# Substitutions in a minibinder against Neisseria DMP19

The target was the DNA mimic protein DMP19 C-terminal domain-containing protein from Neisseria.

Target sequence: MTDTDTQADRFEQMMWQAVDKLFEQHDGKLESMDGREQELVLIWRAEADIGNGGILQFVCNWGFPAAETTCSVLKKIGAIHSAMLIHRAADALDKEIRRLQSEGKNLKEMWDITQHLDNKTASLLNSLDEQYWQDPDKLYLLGWQYYSGNPVQTVF

Starting binder sequence: MSLRAMSPKNIVKFIREQAEGYLKGQVGLLKQMIEEGEITREEALEAIRELAREKEEFFVSELRRQFGDEAEELIRKVREEIKEVREEMEERVR

Predicted complex (target, then binder):
Amino acid sequence: MTDTDTQADRFEQMMWQAVDKLFEQHDGKLESMDGREQELVLIWRAEADIGNGGILQFVCNWGFPAAETTCSVLKKIGAIHSAMLIHRAADALDKEIRRLQSEGKNLKEMWDITQHLDNKTASLLNSLDEQYWQDPDKLYLLGWQYYSGNPVQTVF
Amino acid sequence: MSLRAMSPKNIVKFIREQAEGYLKGQVGLLKQMIEEGEITREEALEAIRELAREKEEFFVSELRRQFGDEAEELIRKVREEIKEVREEMEERVR
Repeated sequence: MTDTDTQADRFEQMMWQAVDKLFEQHDGKLESMDGREQELVLIWRAEADIGNGGILQFVCNWGFPAAETTCSVLKKIGAIHSAMLIHRAADALDKEIRRLQSEGKNLKEMWDITQHLDNKTASLLNSLDEQYWQDPDKLYLLGWQYYSGNPVQTVF
Repeated sequence: MSLRAMSPKNIVKFIREQAEGYLKGQVGLLKQMIEEGEITREEALEAIRELAREKEEFFVSELRRQFGDEAEELIRKVREEIKEVREEMEERVR
């Protein structure tokens, strides 16, 4: 077996199965899953959100701690470029939040920042999304290689 | 995107969450454009309806591609969920 298309498809299936288990057996509570499954769900969240609405969607949906943990998982499996792109987007968003708070804006939820992004930050985020979508690490192949044969190391 | 790996309930939940996230981002941009005088509130409401339709058509197309004729029950539920999301997003602009 095992051309690269098959491996990528298998990794995608592995991620979706972990997510289904999260909802069916863990009531959506990520912390109750084992470490390997938690990492698969974290990668899935990034892939689903970034593919749908960019890194902005991912960070607004899950917050900065989850984005940081996901970057650590991506680095661990060798997806260094993908991790850096997420980190840069999260850093830019954190700076925008601090600026908006210093201007007295009342940010009730993460999504409120989308009304106030300046053009420079919006352009940066769009550029980071475009780079991420080109899949510079071949993420699904790295994911398959890491999770298919060996125990997952703790990422904390 | 391999939706067959999830139960029907989780497929619908996933699709609703993706439509909601996408539209929340767009609503922020539309509200900024209203404040800057680039569009009217009515134009923003029309944009929300079109964006919701585009996202709906994307997911409906994926469900048909992956499930064939068996997709129709999922499609009905997805359309209902996206309609609810669209209505919530319109309220944020009103």

All structures and outcomes here came from computational prediction, and none was measured in an experiment.

## Round 1: N10R/K24F/G25R/K55P

In the binder's first helix, N10 hydrogen-bonded to target D20 and E24 and rested against F23, K24 lay against target W111, and G25 grazed target W111 and T114. K55, in the second helix, hydrogen-bonded to target N52.

The variant scored far below the starting design and had no reliable predicted pose. Proline may have disrupted the second helix, or arginine may have been too large for the glycine site, but the four effects could not be separated.

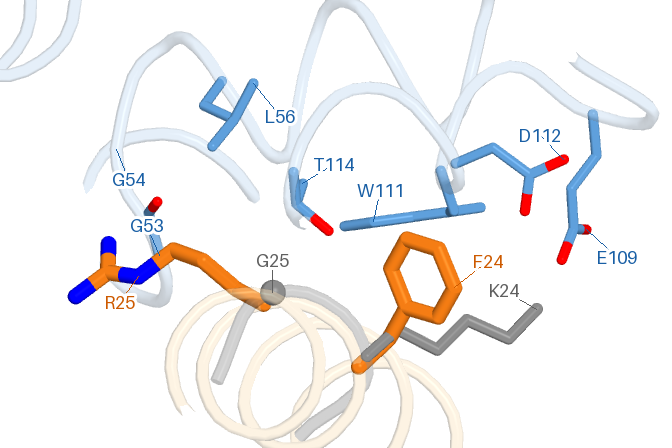
K24F and G25R overlaid on the earlier pose near target E109, W111 and T114, with old side chains gray, new ones orange and target residues blue. Only one of the repeated predictions is pictured each time, with dashes for its possible hydrogen bonds; the description keeps to bonds found in a majority of the models.

## Round 2: M1K/A5R/G21M/G28N

Binder M1 and A5, in the N-terminal loop, both leaned on target W16, and the M1 backbone hydrogen-bonded to target E12. In the first helix, G21 lightly touched target Q57 and W111, as G28 did target T114 and Q115.

This set also scored far below the starting design, and the binder could not be placed with confidence. Charge beside the target tryptophan and bulk at the two glycines were both plausible causes.

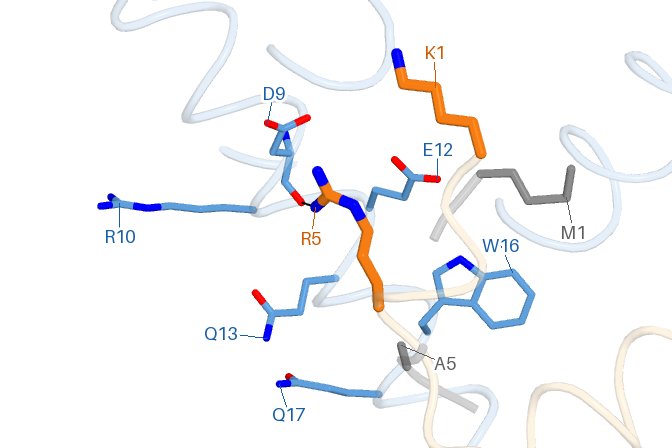
M1K and A5R near target E12, Q13, W16 and Q17.

## Round 3: F14W/Q18Y/K31H/K55T

Binder F14 sat against target W16, W44 and A48. One turn along the helix, Q18 touched target A48 and N52 and hydrogen-bonded to D49, N52 and Q57. Binder K31 contacted target Q115, and K55 bonded to target N52.

The score fell far below that of the starting design, with no trustworthy pose to inspect. Larger rings at positions 14 and 18 may have crowded the interface, although no single substitution could be blamed.

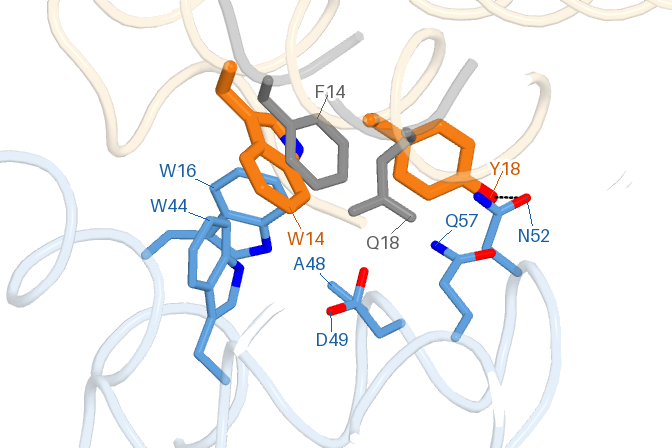
F14W and Q18Y among target W16, W44, A48, D49, N52 and Q57.

## Round 4: G28Y

Binder G28, in the first helix, only brushed target T114 and Q115. Tyrosine put a large ring where there had been no side chain.

On its own, this substitution scored far below the starting design and left the pose uncertain. The helix probably passed too close to the target here to admit a ring, so glycine's sparse contacts need not have meant spare room.

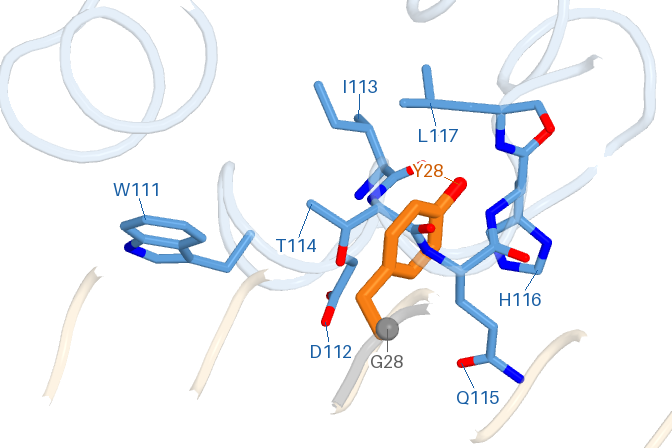
G28Y overlaid on the earlier pose beside target T114, Q115 and H116.

## Round 5: K13R

Binder K13, in the first helix, lay against target F23. Arginine kept the positive charge while spreading it over a flat guanidinium group.

K13R scored above the starting design and became the working design. R13 still contacted target F23, and binder S7 gained a hydrogen bond to target D20. Arginine may have fitted the aromatic ring better or steadied the nearby loop, though its own contacts showed no new partner.

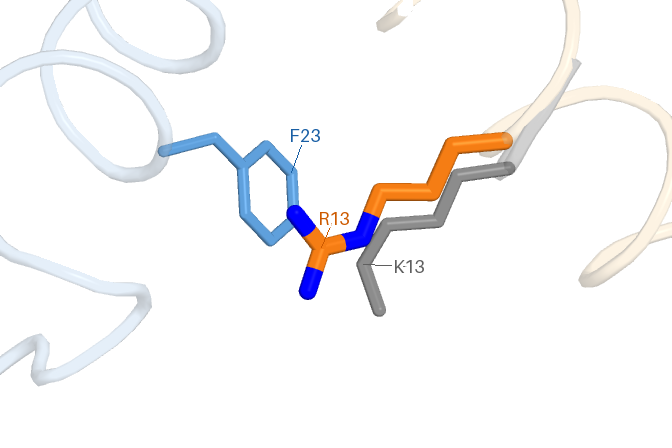
K13R beside target F23.

## Round 6: M1R

At the binder's N-terminus, M1 rested on target W16 and made a backbone hydrogen bond to target E12.

The arginine variant scored far below the working design. R1 formed a salt bridge with target E12 and stayed against W16, but binder S7 lost a hydrogen bond to target D20, F14 lost contact with target A48, and Q18 lost its bond to target Q57. An exposed salt bridge was apparently poor compensation for a less favorable fit further along the interface.

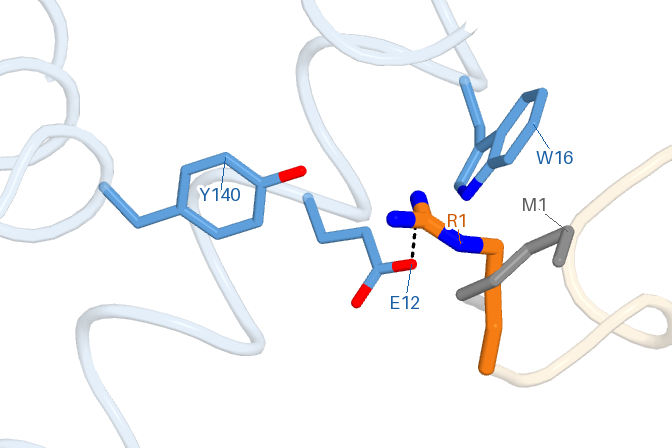
M1R with target E12, W16 and Y140.

## Round 7: K24E

Binder K24 extended from the first helix across target W111. Glutamate shortened the side chain and reversed its charge.

The result was a score far below the working design. Binder E24 still touched target W111 but now sat close to the acidic target E109, making repulsion a likely cause. Binder Q32 gained a hydrogen bond to the target Q115 backbone, while S7, F14 and Q18 lost interactions with target D20, A48 and N52, respectively.

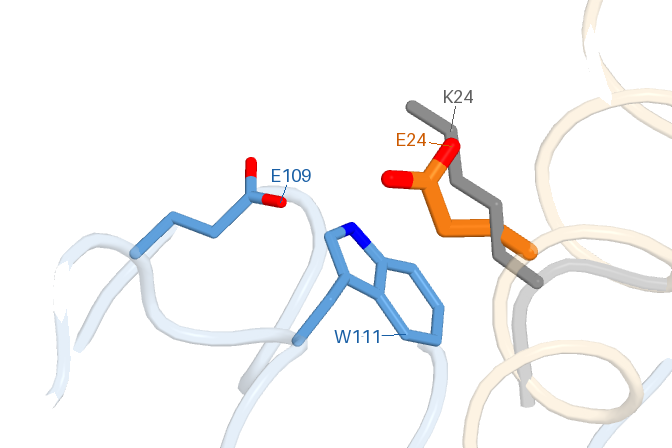
K24E next to target E109 and W111.

## Round 8: N10F

Binder N10, near the start of the first helix, hydrogen-bonded to target D20 and E24 and touched F23.

With phenylalanine there, the design scored far below the working design. The ring reached target V19, F23 and W44 but could not bond to either carboxylate. Binder S2 gained a backbone hydrogen bond to target W16, while M1 left that tryptophan and S7 lost a bond to target D20. The added hydrophobic contact apparently could not replace the polar network.

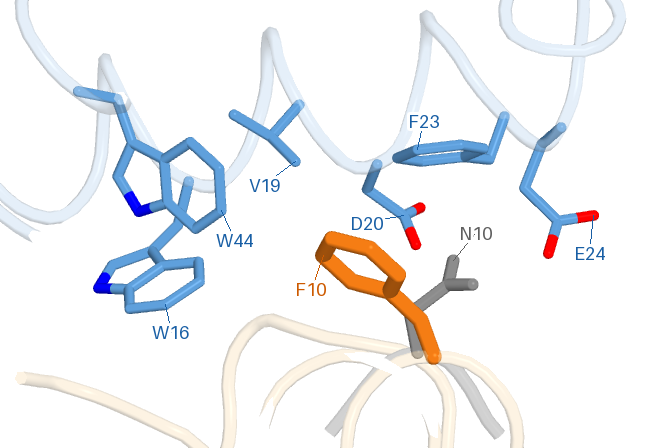
N10F among target V19, D20, F23, E24 and W44.

## Round 9: Q18Y

Binder Q18 touched target A48 and N52 and hydrogen-bonded to D49, N52 and Q57. Tyrosine, previously part of round 3, was now tried alone.

It scored far below the working design. Y18 kept the contacts with target A48 and N52 and a hydrogen bond to N52, but the bonds to D49 and Q57 disappeared. Binder F14 also slipped away from target A48. Glutamine's flexible amide, which both donates and accepts hydrogen bonds, probably served this polar cluster better than a rigid phenol could.

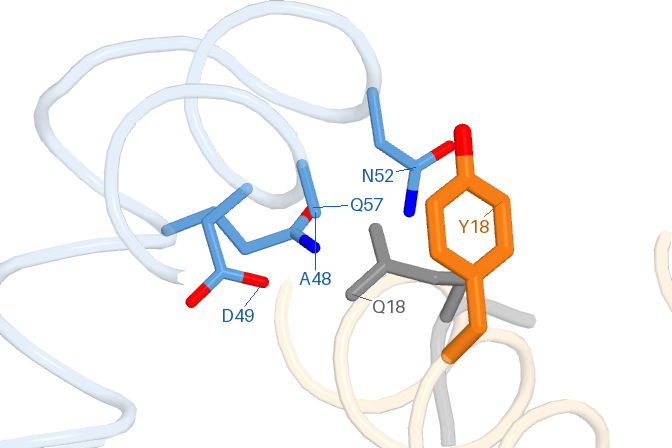
Q18Y with target A48, D49, N52 and Q57.

## Round 10: N10D

This substitution kept the shape of binder N10 but turned its amide, which bonded to target D20 and E24 beside F23, into a carboxylate.

N10D scored far below the working design. D10 made only faint contact with target F23, and binder S7 lost all its hydrogen bonds to target D20 and E24. Aspartate could not donate to those acids and probably repelled them. Together with N10F, this suggested that the site needed a hydrogen-bond donor.

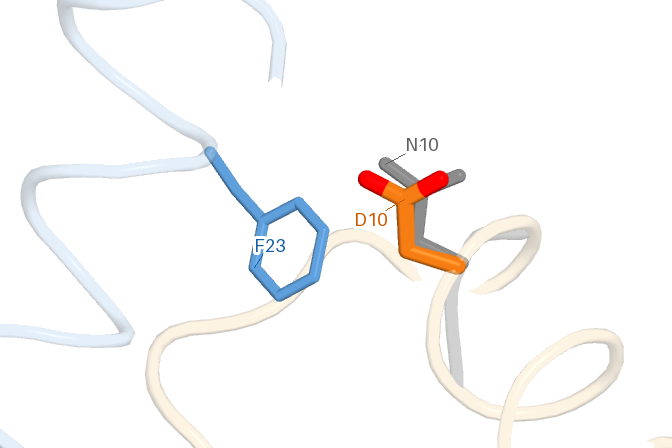
N10D near target F23, with the old binder overlaid on the new pose.

## Round 11: G21A

Binder G21, midway along the first helix, scarcely reached target Q57 and W111. Alanine added a single methyl group.

The variant scored far above the working design and replaced it, carrying K13R forward. A21 packed against both target Q57 and W111. Binder S2 gained contact with target W16 and Y22 with target N52, although S2 and S7 lost hydrogen bonds to target E12 and D20, and F14 lost contact with target A48. The methyl probably filled a small gap, and alanine's preference for helices may also have helped.

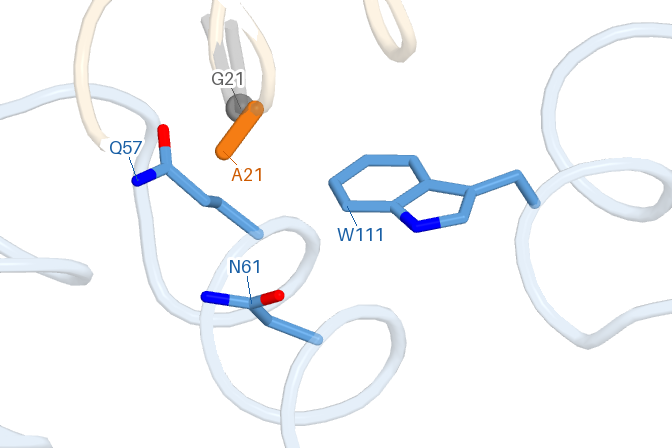
G21A with target Q57, N61 and W111.

## Round 12: Y22H

Binder Y22, next to the new alanine, lay against target N52. Histidine offered a smaller, more polar ring.

This scored below the working design. H22 remained against target N52, while binder S2 traded its contact with target W16 for a backbone hydrogen bond to E12. The smaller ring may have covered the asparagine less well, but the contacts gave no clear explanation.

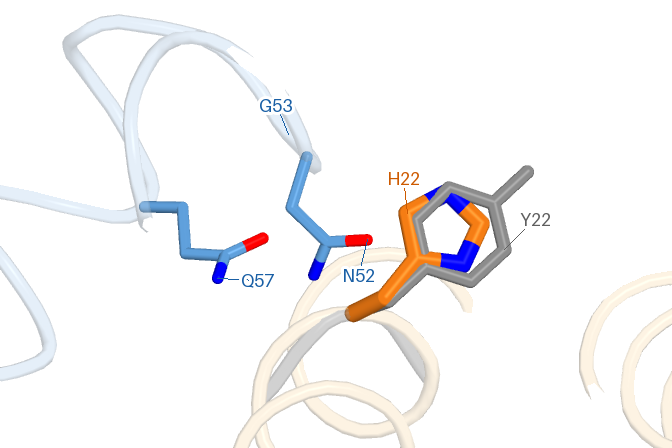
Y22H near target N52, G53 and Q57.

## Round 13: S7M/R13D/Q32F/E35A

Binder S7, in the N-terminal loop, hydrogen-bonded to target D20 and E24, and R13 lay on target F23. Further along the first helix, Q32 touched target Q115 and bonded to the L117 backbone, while E35 touched and hydrogen-bonded to target Q115.

Together, the substitutions scored far below the working design and gave no dependable pose. They removed hydrogen-bonding side chains at both ends of the interface and added negative charge near an acidic patch, any of which could have contributed.

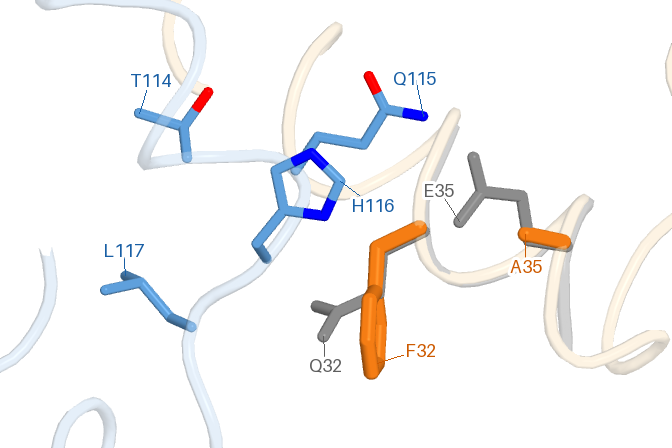
Q32F and E35A overlaid on the earlier pose beside target T114, Q115, H116 and L117.

## Round 14: E35L

Binder E35, late in the first helix, lay against target Q115 and hydrogen-bonded to it.

Leucine scored below the working design and made no consistent contact with the target. Binder F14 regained target A48 and S2 shifted from target W16 to E12. The likely cost was the lost hydrogen bond, since a hydrocarbon side chain had little to offer the target's glutamine amide.

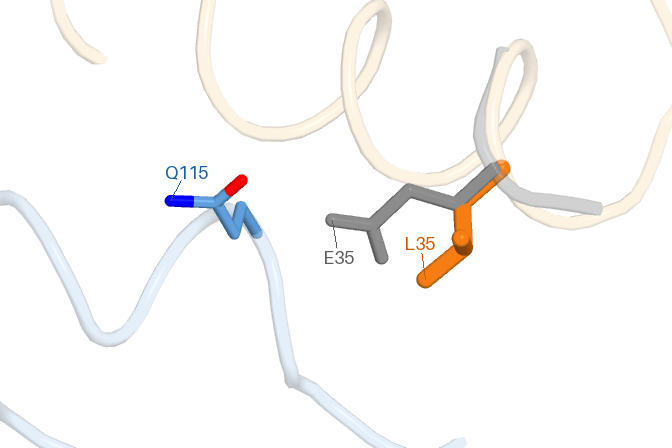
E35L near target Q115.

## Round 15: R13H/Y22W/L29I/Q32R

All four sites were in the binder's first helix. R13 contacted target F23, Y22 contacted target N52, and L29 skimmed target T114. Q32 touched target Q115 and hydrogen-bonded to the L117 backbone.

The combination scored above the working design and took its place, with A21 retained. H13 only grazed target F23, while W22, I29 and R32 kept their predecessors' contacts. Binder G25 gained a backbone hydrogen bond to target T114 and F14 regained target A48, though Q18 and E35 stopped packing against target A48 and Q115, respectively. The helix may have settled more favorably, but no one substitution could be credited.

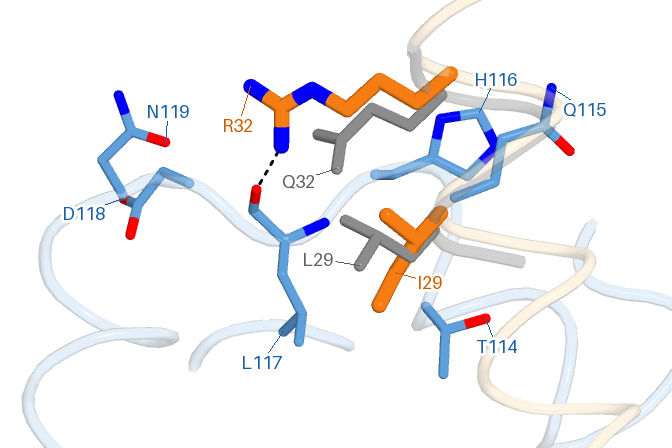
L29I and Q32R with target T114, Q115, H116 and L117.

## Round 16: S2R/F14K/A21S/G28T

Binder S2, in the N-terminal loop, touched target W16. In the first helix, F14 nestled against target W16, W44 and A48, A21 met target Q57 and W111, and G28 lightly contacted target T114 and Q115.

The variant's score dropped far below the working design, and its pose could not be established. Placing lysine in a hydrophobic patch was one plausible cause, as were the added polarity at position 21 and the branching at position 28.

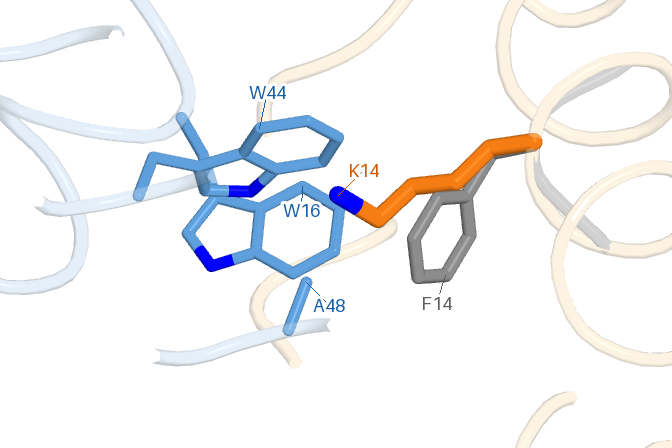
F14K overlaid on the earlier pose among target W16, W44 and A48.

## Round 17: F14Y

Binder F14 contacted target W16, W44 and A48. Tyrosine kept the ring and added a hydroxyl.

F14Y scored about level with the working design, which was retained. Y14 stayed against both target tryptophans but no longer contacted A48, and binder G25 lost its backbone bond to target T114. The ring probably supplied what mattered, with the hydroxyl bringing no evident benefit.

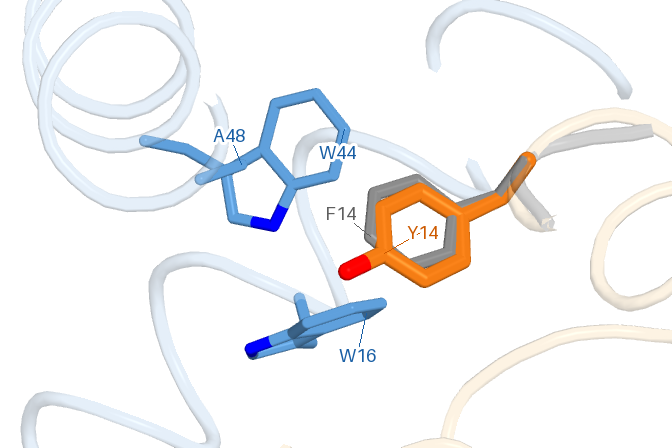
F14Y among target W16, W44 and A48.

## The final design

The best design came from round 15. It carried K13H/G21A/Y22W/L29I/Q32R relative to the start, scored far above the starting design and had a confidently predicted interface.

Final binder sequence: MSLRAMSPKNIVHFIREQAEAWLKGQVGILKRMIEEGEITREEALEAIRELAREKEEFFVSELRRQFGDEAEELIRKVREEIKEVREEMEERVR

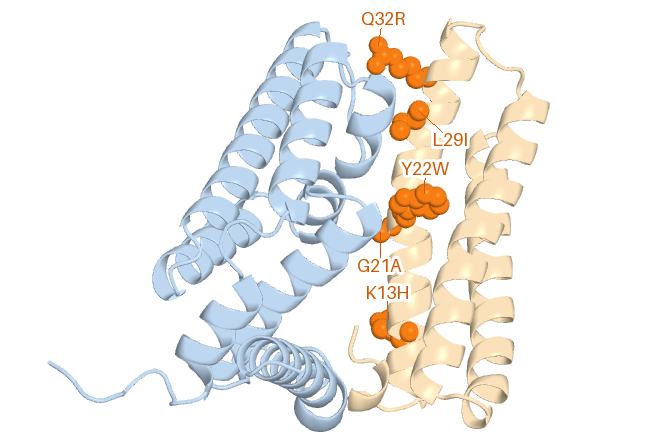
The whole final complex, with the target pale blue, the binder pale orange and side chains that differ from the start as orange spheres.

## What the predictions favored

The modelled interface rested mainly on the binder's first helix and N-terminal loop. The predictions favored an aromatic ring at binder position 14, either phenylalanine or tyrosine, against target W16 and W44, and methionine over arginine at position 1 beside target W16. Alanine at position 21, against target Q57 and W111, gave the largest improvement from a single substitution.

Polar sites favored matching hydrogen-bond partners: binder N10, alongside S7, for target D20 and E24; Q18 for target D49, N52 and Q57; and E35 for target Q115. At position 22, beside target N52, tyrosine did better than histidine. Tryptophan there, like H13, I29 and R32, was supported only as part of a group.

The predictions disfavored acidic side chains at binder positions 10 and 24, where the target was already negative, a bulky ring in place of G28, and rings or hydrocarbon chains in place of the hydrogen-bonding residues at 10, 18 and 35. Overall, they favored small additions of packing that left the polar network largely intact.